# Reworking a small binder for the endoribonuclease YbeY

The target is the endoribonuclease YbeY from Desulfurella, and the binder is a single small protein chain.

Target sequence: MKAIIDECGLGNKAYFKKFFDFLYKKYNISSKKEINLLFCSIDKIKELNKQYRRKKSPTDVLSFYGYDDNILGDIAICCEVASKKAKKLNMDEKEYILFLIAHGFLHLLGYNHDTMQDYETMVNLQKQLLREWS

Starting binder sequence: SYEFVLLFTDHVLDQTRDLINYEDFDDFPESVQETLKERAERAEELMEILKAMEGIDDEEKLQEILEEAKGKLEYTMAVKREVEAQ

Folding the sequences together gives this model.
């Protein structure tokens, strides 16, 4: 991966970088492929969602495909929305953030969630990755 | 499993709300606007039912919720594909 930008003050950049190293190894991704991760505010994620997706609501995670061989893409996570979602789903917040990182990573690899089966495939992969990481 | 049905139902709610929050939502056909709003409300009701079921082993009810949520996703994604193809 390339960089983590932490606008939320979550900390633990080294921990998340190690998780990306694990993901890269698991999927045999060249270390030259770049991913940027942004932890951001609700105002920032709304701006990104409006600018790039033509939507006026917040979301917990957005993924942006890279445009060349060296850029796999970017992942933006809204800390406030993610925290509220974790509570709604009765999940530990740290675990849910890793779940969102794995989700965004799989999207950059071309996975989707257009059908129930596609969604089930992604969720099962995300859960397996989290189990292997812990 | 309960966890999957909860996650999937929330996914359906999120995808449907995405369309409702689209900048040009008011330009959608009125019947589509009404259907999307009704489906978001129903998905939220299903989320409340699921929260009330936490810790209750009722596979038949979980399957009923899953099948309903699956049908709602199919409609939502058909609308989303049409909007995004323009």
């Amino acid at each position: 991966m390339k960089a983590i930008i932490d606008e939320c003050g979550l900390g633990n950049k080294a921990y998340f970088k190690k998780f990306f190293d694990f993901l890269y190894k698991k999927y045999n991704i060249s270390s030259k492929k770049e991913i940027n991760l942004l932890f951001c505010s609700i105002d920032k994620i709304k701006e990104l969602n409006k600018q790039y997706r033509r939507k006026k609501s917040p979301t917990d995670v957005l993924s942006f495909y890279g445009y060349d061989d060296n850029i796999l893409g970017d992942i933006a996570i809204c800390c406030e929305v993610a925290s509220k979602k974790a509570k709604k789903l009765n999940m530990d917040e740290k675990e849910y953030i890793l779940f969102l990182i794995a989700h965004g990573f799989l999207h950059l690899l071309g996975y989707n969630h257009d059908t129930m089966q596609d969604y089930e495939t992604m969720v099962n992969l995300q859960k397996q990755l989290l189990r292997e990481w812990s | 499993s309960y966890e999957f049905v909860l996650l999937f139902t929330d996914h359906v709610l999120d995808q449907t709300r995405d369309l409702i929050n689209y900048e040009d939502f008011d330009d959608f056909p009125e019947s589509v606007q009404e259907t999307l709003k009704e489906r978001a409300e129903r998905a939220e009701e299903l989320m409340e039912i699921l929260k009330a079921m936490e810790g209750i082993d009722d596979e038949e009810k979980l399957q009923e919720i899953l099948e309903e949520a699956k049908g709602k996703l199919e409609y939502t994604m058909a609308v989303k594909r049409e909007v995004e193809a323009q």

The structures and binding effects described here are all computed estimates, and only experiments could confirm them.

## F8L + H11Q + E23R + L66F

Three of these positions lie along the binder's first helix and the loop after it; the fourth is in helix 3. In the starting design, F8 packs against target residues M116 and Y119. H11 rests on H113 and Y119, and its side chain hydrogen-bonds to the backbone of H113. E23 pairs backbone to backbone with R54 and lies against it, while L66 touches M116.

Could F8→L, H11→Q, E23→R and L66→F together weaken the interaction with the target? Yes, the prediction is a weaker one, and the starting design remains the current lead. L8 keeps both of its contacts, but Q11 holds only Y119, and F66 has no steady contact. R23 lets go of R54 and reaches K50 and K56 instead. One likely factor is charge: R23 brings a positive side chain to a target patch already rich in lysine and arginine. The four changes came together, so none can be blamed alone.

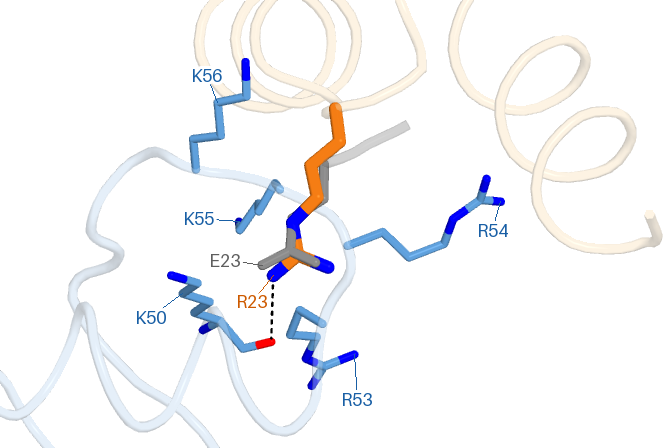
Close-up of E23→R near target residues K50, R53, R54, K55 and K56, with the old side chain gray, the new one orange and the target's residues blue. Throughout, dashed lines are the polar contacts of just the one model drawn; a bond that most other predictions lack is treated as absent in the text.

## H11F

Here H11 changes alone. In the current lead it packs on target residues H113 and Y119, and its side chain hydrogen-bonds to the backbone of H113.

Does H11→F weaken or strengthen the binder's grip on the target? Neither; the predicted grip is essentially unchanged, and the current lead keeps H11. F11 still packs on H113 and Y119, without the hydrogen bond, and nearby L7 loses its contact with F99. Phenylalanine is aromatic and greasier than histidine, so better packing probably makes up for the lost bond.

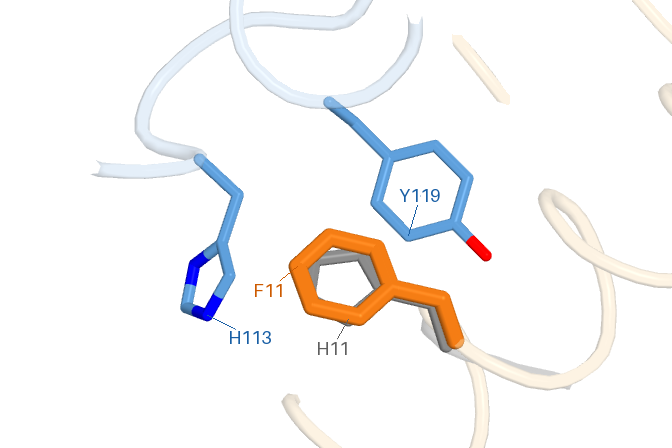
Close-up of H11→F beside target residues H113 and Y119.

## E3D + L6N + L7I + E54K

Three neighbors at the start of helix 1 change along with one loop residue. E3 forms a salt bridge with target residue K127. L6 packs on L89. L7 packs on L89, F99 and Y119, and its backbone hydrogen-bonds to Y119. E54 hydrogen-bonds to N90.

Does the E3→D, L6→N, L7→I, E54→K design gain or lose affinity compared with the current lead? It is predicted to lose a great deal, so all four are dropped. The model no longer places the binder on the target with any confidence, which leaves no new contacts to read. L6→N may contribute, since it puts a polar side chain where a greasy one met L89, but the shares of the four can't be separated.

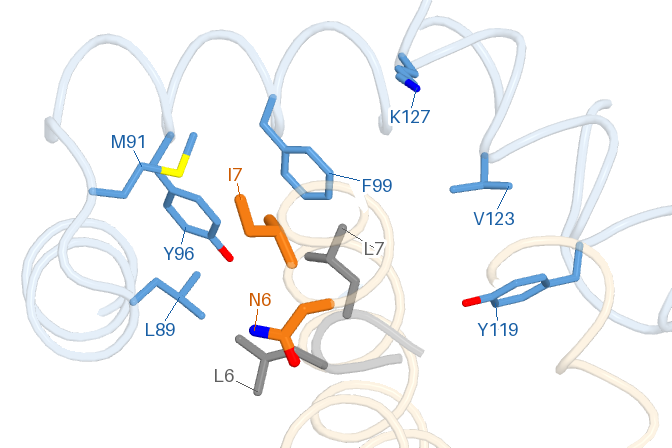
Close-up of L7→I and L6→N, with target residues L89, M91, Y96, F99, Y119, V123 and K127.

## L7F + H11Q + N21W + K51Y

L7 and H11 still make the contacts described above. N21, at the end of helix 1, pairs backbone to backbone with target residue K56, and also packs on S57 and hydrogen-bonds to it. K51, in helix 2, only grazes K88.

Could L7→F, H11→Q, N21→W and K51→Y weaken the interaction with the target? Yes, very much so by the prediction, and the current lead stands. Again the binder has no reliable predicted position. Phenylalanine and tryptophan are much bulkier than the leucine and asparagine they replace, so crowding is one possible reason, though the set can't be untangled.

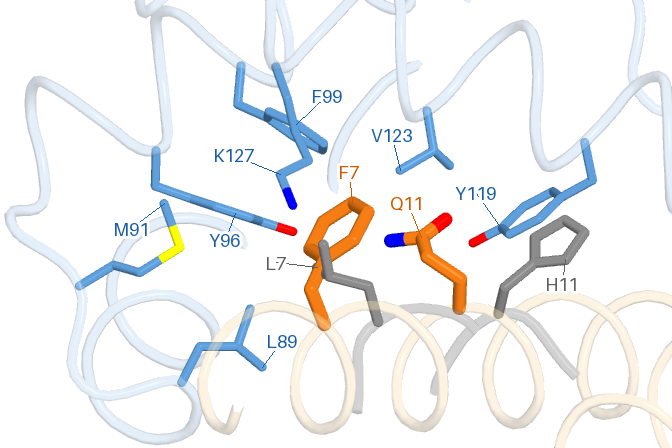
Close-up of L7→F and H11→Q, with target residues L89, M91, Y96, F99, Y119, V123 and K127.

## H11F + D18G

H11→F returns, now with a partner. H11 packs on target residues H113 and Y119 and bonds to the H113 backbone. D18, further along helix 1, packs on K55 and forms a salt bridge with it.

Does the pair H11→F and D18→G weaken or strengthen the binder's grip? It strengthens it, according to the prediction, and both changes carry forward into a new current lead. F11 packs on H113 and Y119 as before, G18 scarcely meets K55, and M77 in helix 3 loses its contact with D114. H11→F alone made little predicted difference, so the gain seems to need D18→G. The contacts don't show why giving up a salt bridge should help.

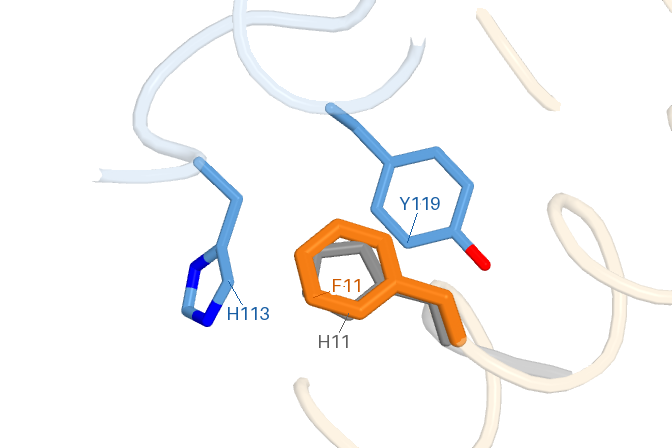
Close-up of H11→F beside target residues H113 and Y119.

## L6A + D10T + F11N + E54D

In the current lead, L6 packs on target residue L89, and F11 packs on H113 and Y119. D10 lies against K85 and L89 and forms salt bridges with K85 and K88. E54 hydrogen-bonds to N90.

Does the L6→A, D10→T, F11→N, E54→D design gain or lose affinity compared with the current lead? The prediction is a large loss, and none of the four is kept. The binder's position becomes uncertain, so its contacts can't be listed. Threonine carries no charge to pair with the two lysines, which is probably part of the trouble, but the other three changes may matter as well.

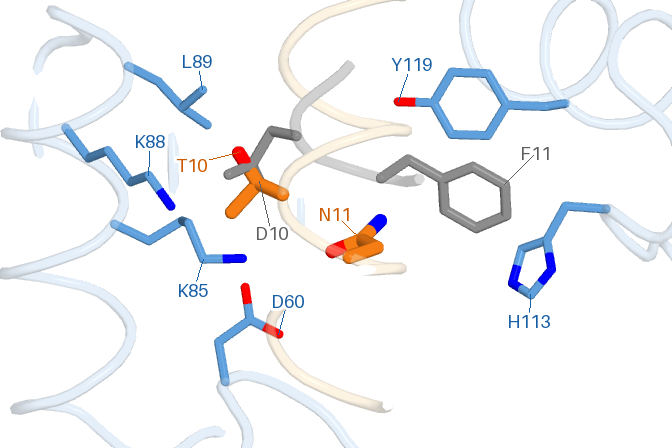
Close-up of F11→N and D10→T, laid onto the earlier design's pose, with target residues D60, K85, K88, L89, H113 and Y119.

## M47F

M47 sits in helix 2, where it makes only light contact with target residues K88 and L89.

Could M47→F weaken the interaction with the target? Unlikely; it is predicted to strengthen it, and F47 joins the current lead. The new side chain packs properly on both K88 and L89. Phenylalanine's broad, greasy ring probably covers more of this spot than methionine did. Since this is the only change, the predicted gain belongs to it.

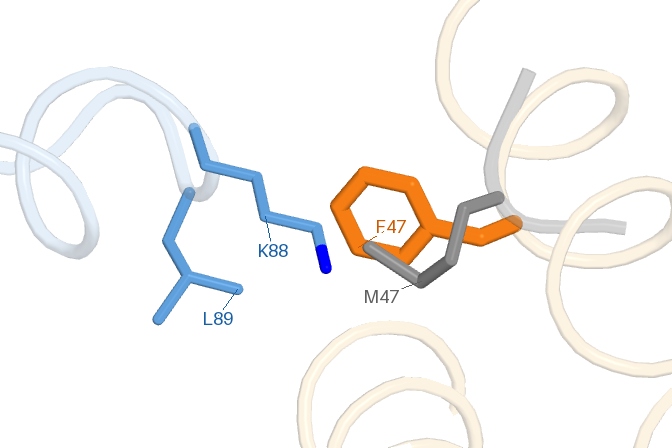
Close-up of M47→F beside target residues K88 and L89.

## F4H + D14G + E23K + D24E

F4 packs on target residues Y119 and E120. D14 forms a salt bridge with K85. E23 packs on K50 and R54, and is tied to R54 by both a backbone pairing and a salt bridge. Its neighbor D24 also forms a salt bridge with R54.

Do F4→H, D14→G, E23→K and D24→E weaken or strengthen the binder's grip? They weaken it severely in the prediction, and the current lead is unchanged. No dependable placement remains to show new contacts. D14→G removes a negative charge, and E23→K reverses one, opposite a positively charged stretch of the target. That is a plausible cause, although F4→H may add to it.

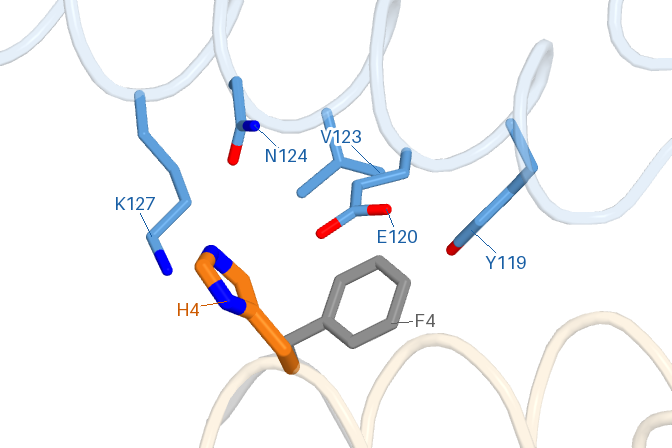
Close-up of F4→H, laid onto the earlier design's pose, with target residues Y119, E120, V123, N124 and K127.

## L7E + L13M

L7 packs on target residue L89, and its backbone hydrogen-bonds to Y119. L13, also in helix 1, comes only marginally close to K88.

Does the L7→E, L13→M design gain or lose affinity compared with the current lead? It is predicted to lose affinity, so L7 and L13 stay. E7 finds a salt bridge with K127, but its contact with L89 and its backbone bond to Y119 disappear. Nearby, E3 loses its own salt bridge with K127, L6 loses L89, and E54 loses N90. M13 sits much as L13 did. A charged side chain is probably a poor substitute for a greasy one beside L89.

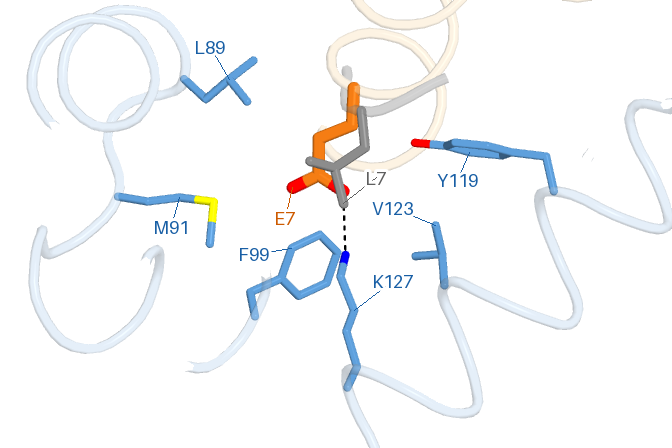
Close-up of L7→E with target residues L89, M91, F99, Y119, V123 and K127.

## E3Y + F4R + D14Y + M77K

E3 forms a salt bridge with target residue K127, and D14 forms one with K85. F4 packs on Y119 and E120. M77, in helix 3, is only loosely near H113 and D114.

Could E3→Y, F4→R, D14→Y and M77→K weaken the interaction with the target? Yes, heavily, if the prediction holds; all four are set aside. The binder can't be placed with confidence. Tyrosine has no negative charge to offer K127 or K85, which may explain part of the drop, but four simultaneous changes leave the cause open.

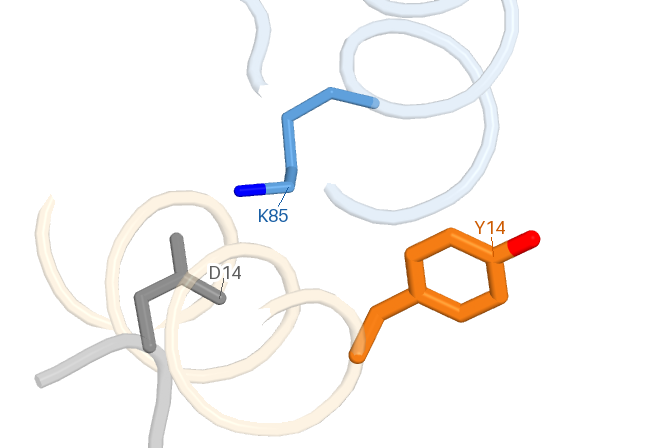
Close-up of D14→Y, laid onto the earlier design's pose, with target residue K85.

## F4W + F47W

Two phenylalanines become tryptophans. F4 packs on target residues Y119 and E120, and F47 packs on K88 and L89.

Does the pair F4→W and F47→W weaken or strengthen the binder's grip? It weakens it greatly, the model predicts, and both phenylalanines remain in the current lead. W4 keeps Y119 and E120 and even adds V123, while W47 keeps K88 but loses L89. These modest shifts don't account for so large a predicted fall. Tryptophan's extra bulk may fit badly at one or both places.

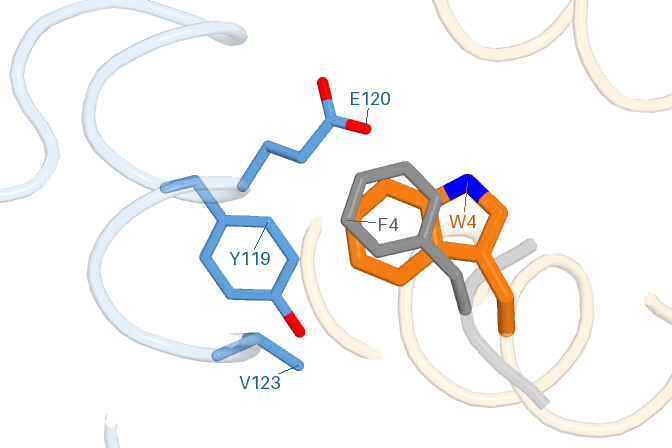
Close-up of F4→W with target residues Y119, E120 and V123.

## M53E

M53 lies in helix 2 and has no steady contact with the target.

Does the M53→E design gain or lose affinity compared with the current lead? It is predicted to lose a large amount, so M53 stays. The binder no longer has a trustworthy predicted position. Contacts with the target can't explain this, because there were none to lose. Perhaps the greasy methionine helps hold the binder's own fold together, and a charge there disturbs it.

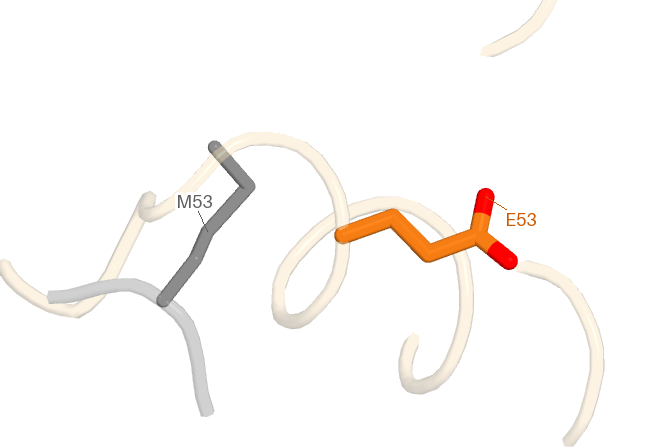
Close-up of M53→E, laid onto the earlier design's pose, with no target residue close enough to be drawn.

## L13E + E23R

L13 has only a faint contact with target residue K88. E23 packs on K50 and R54, pairs with R54 through the backbone, and forms a salt bridge with it.

Could L13→E and E23→R weaken the interaction with the target? Yes, the predicted loss is large, and the current lead holds. The binder's placement is again unclear. E23→R swaps an attraction to R54 for a likely repulsion, which fits the result, but the part played by L13→E is unknown.

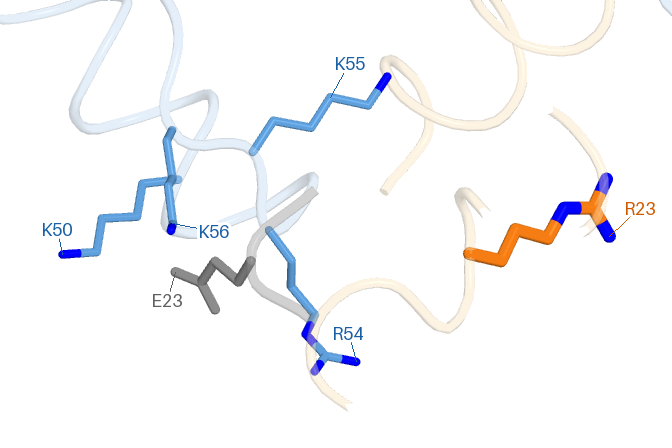
Close-up of E23→R, laid onto the earlier design's pose, with target residues K50, R54, K55 and K56.

## E3D + D27N + R39N + E44D

E3 forms a salt bridge with target residue K127. D27, in a loop, and R39 and E44, in helix 2, have no steady contact with the target.

Do E3→D, D27→N, R39→N and E44→D weaken or strengthen the binder's grip? They strengthen it in the prediction, and all four enter the current lead. D3 only just reaches K127, the other three new residues still stand clear of the target, and M77 regains its contact with D114. That small gain hardly explains the improvement, and nothing shows which change matters.

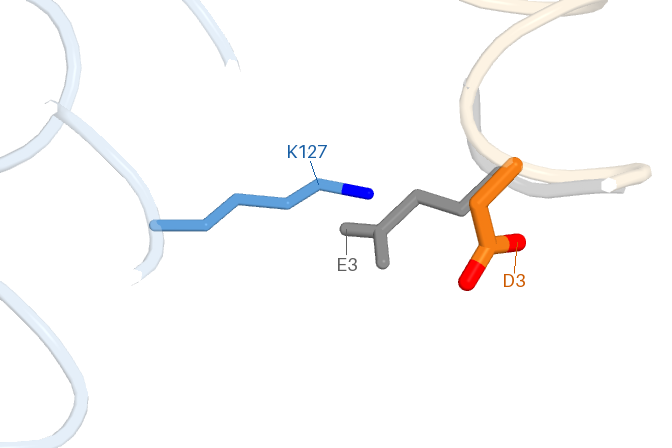
Close-up of E3→D beside target residue K127.

## F11N

F11, carried in the current lead, packs on target residues H113 and Y119. It is now changed by itself.

Does the F11→N design gain or lose affinity compared with the current lead? A large loss is predicted, and F11 stays. N11 still touches Y119 but no longer H113. Asparagine is small and polar, so it probably can't replace the greasy surface of the aromatic ring. With no other change present, the predicted loss can be assigned to this position.

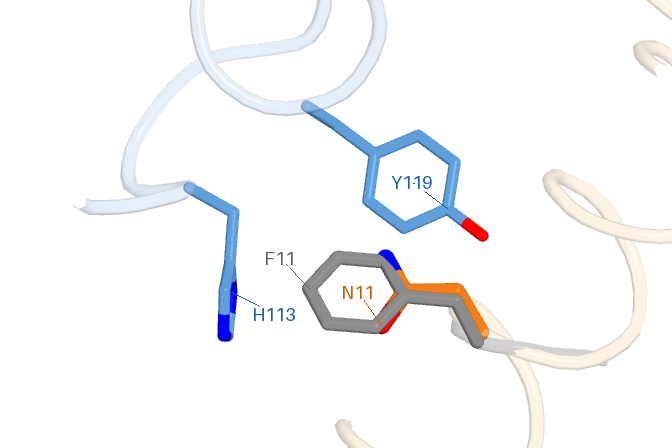
Close-up of F11→N beside target residues H113 and Y119.

## D14Y + Y22R

D14 forms a salt bridge with target residue K85. Y22, in the loop after helix 1, lightly brushes R53, R54 and K55.

Could D14→Y and Y22→R weaken the interaction with the target? Yes, by a wide margin in the prediction, and neither is adopted. The model offers no confident position for the binder. One change removes a negative charge facing a lysine and the other adds a positive charge among three more, so lost attraction and new repulsion are likely reasons.

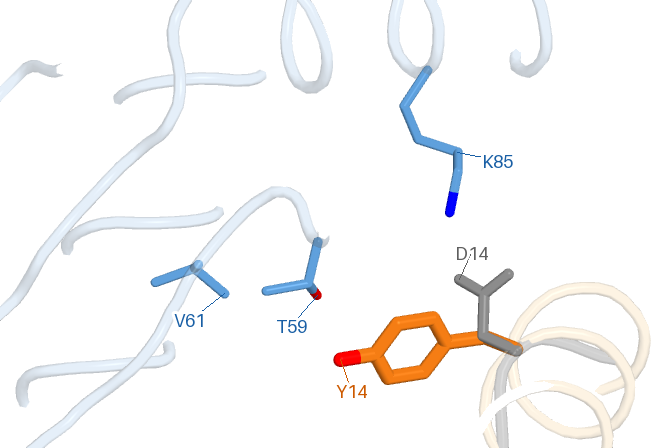
Close-up of D14→Y, laid onto the earlier design's pose, with target residues T59, V61 and K85.

## The best design

The overall best is the design that brought in E3→D, D27→N, R39→N and E44→D on top of H11→F, D18→G and M47→F. It is predicted to bind far better than the starting design.

Final binder sequence: SYDFVLLFTDFVLDQTRGLINYEDFDNFPESVQETLKENAERADELFEILKAMEGIDDEEKLQEILEEAKGKLEYTMAVKREVEAQ

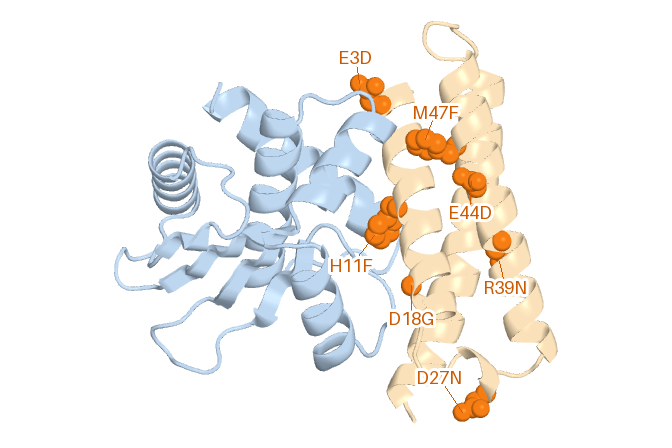
The whole final complex, with the target pale blue, the binder pale orange, and the side chains that differ from the start shown as orange spheres.

## What this target wants from a binder

The predictions favor a first helix with a greasy face and a negatively charged one. F4, L6, L7, F8 and F11 pack around target residues L89, H113, M116, Y119 and E120. Position 11 is the clearest case: an aromatic side chain suits it, while asparagine alone costs a great deal. Every replacement tried at 4, 6, 7 and 8 also came with a predicted loss, but always in company, so those lessons are less certain.

The charged side faces K85, K88 and R54. D10, D14, E23 and D24 supply the negative charges, and designs that removed or reversed the charge at 10, 14 or 23 all fared worse, again alongside other changes. Not every salt bridge is needed, though: the best design gives up those to K55 and K127.

In helix 2, phenylalanine at 47 is favored over methionine for covering K88 and L89; tryptophan there was tried only together with F4→W, and that pair did badly. M53 is best left greasy even though it doesn't touch the target.

What to avoid, then, is extra positive charge near R53, R54 and K55, polar or charged side chains in the greasy patch, and the assumption that a residue away from the interface is free to change.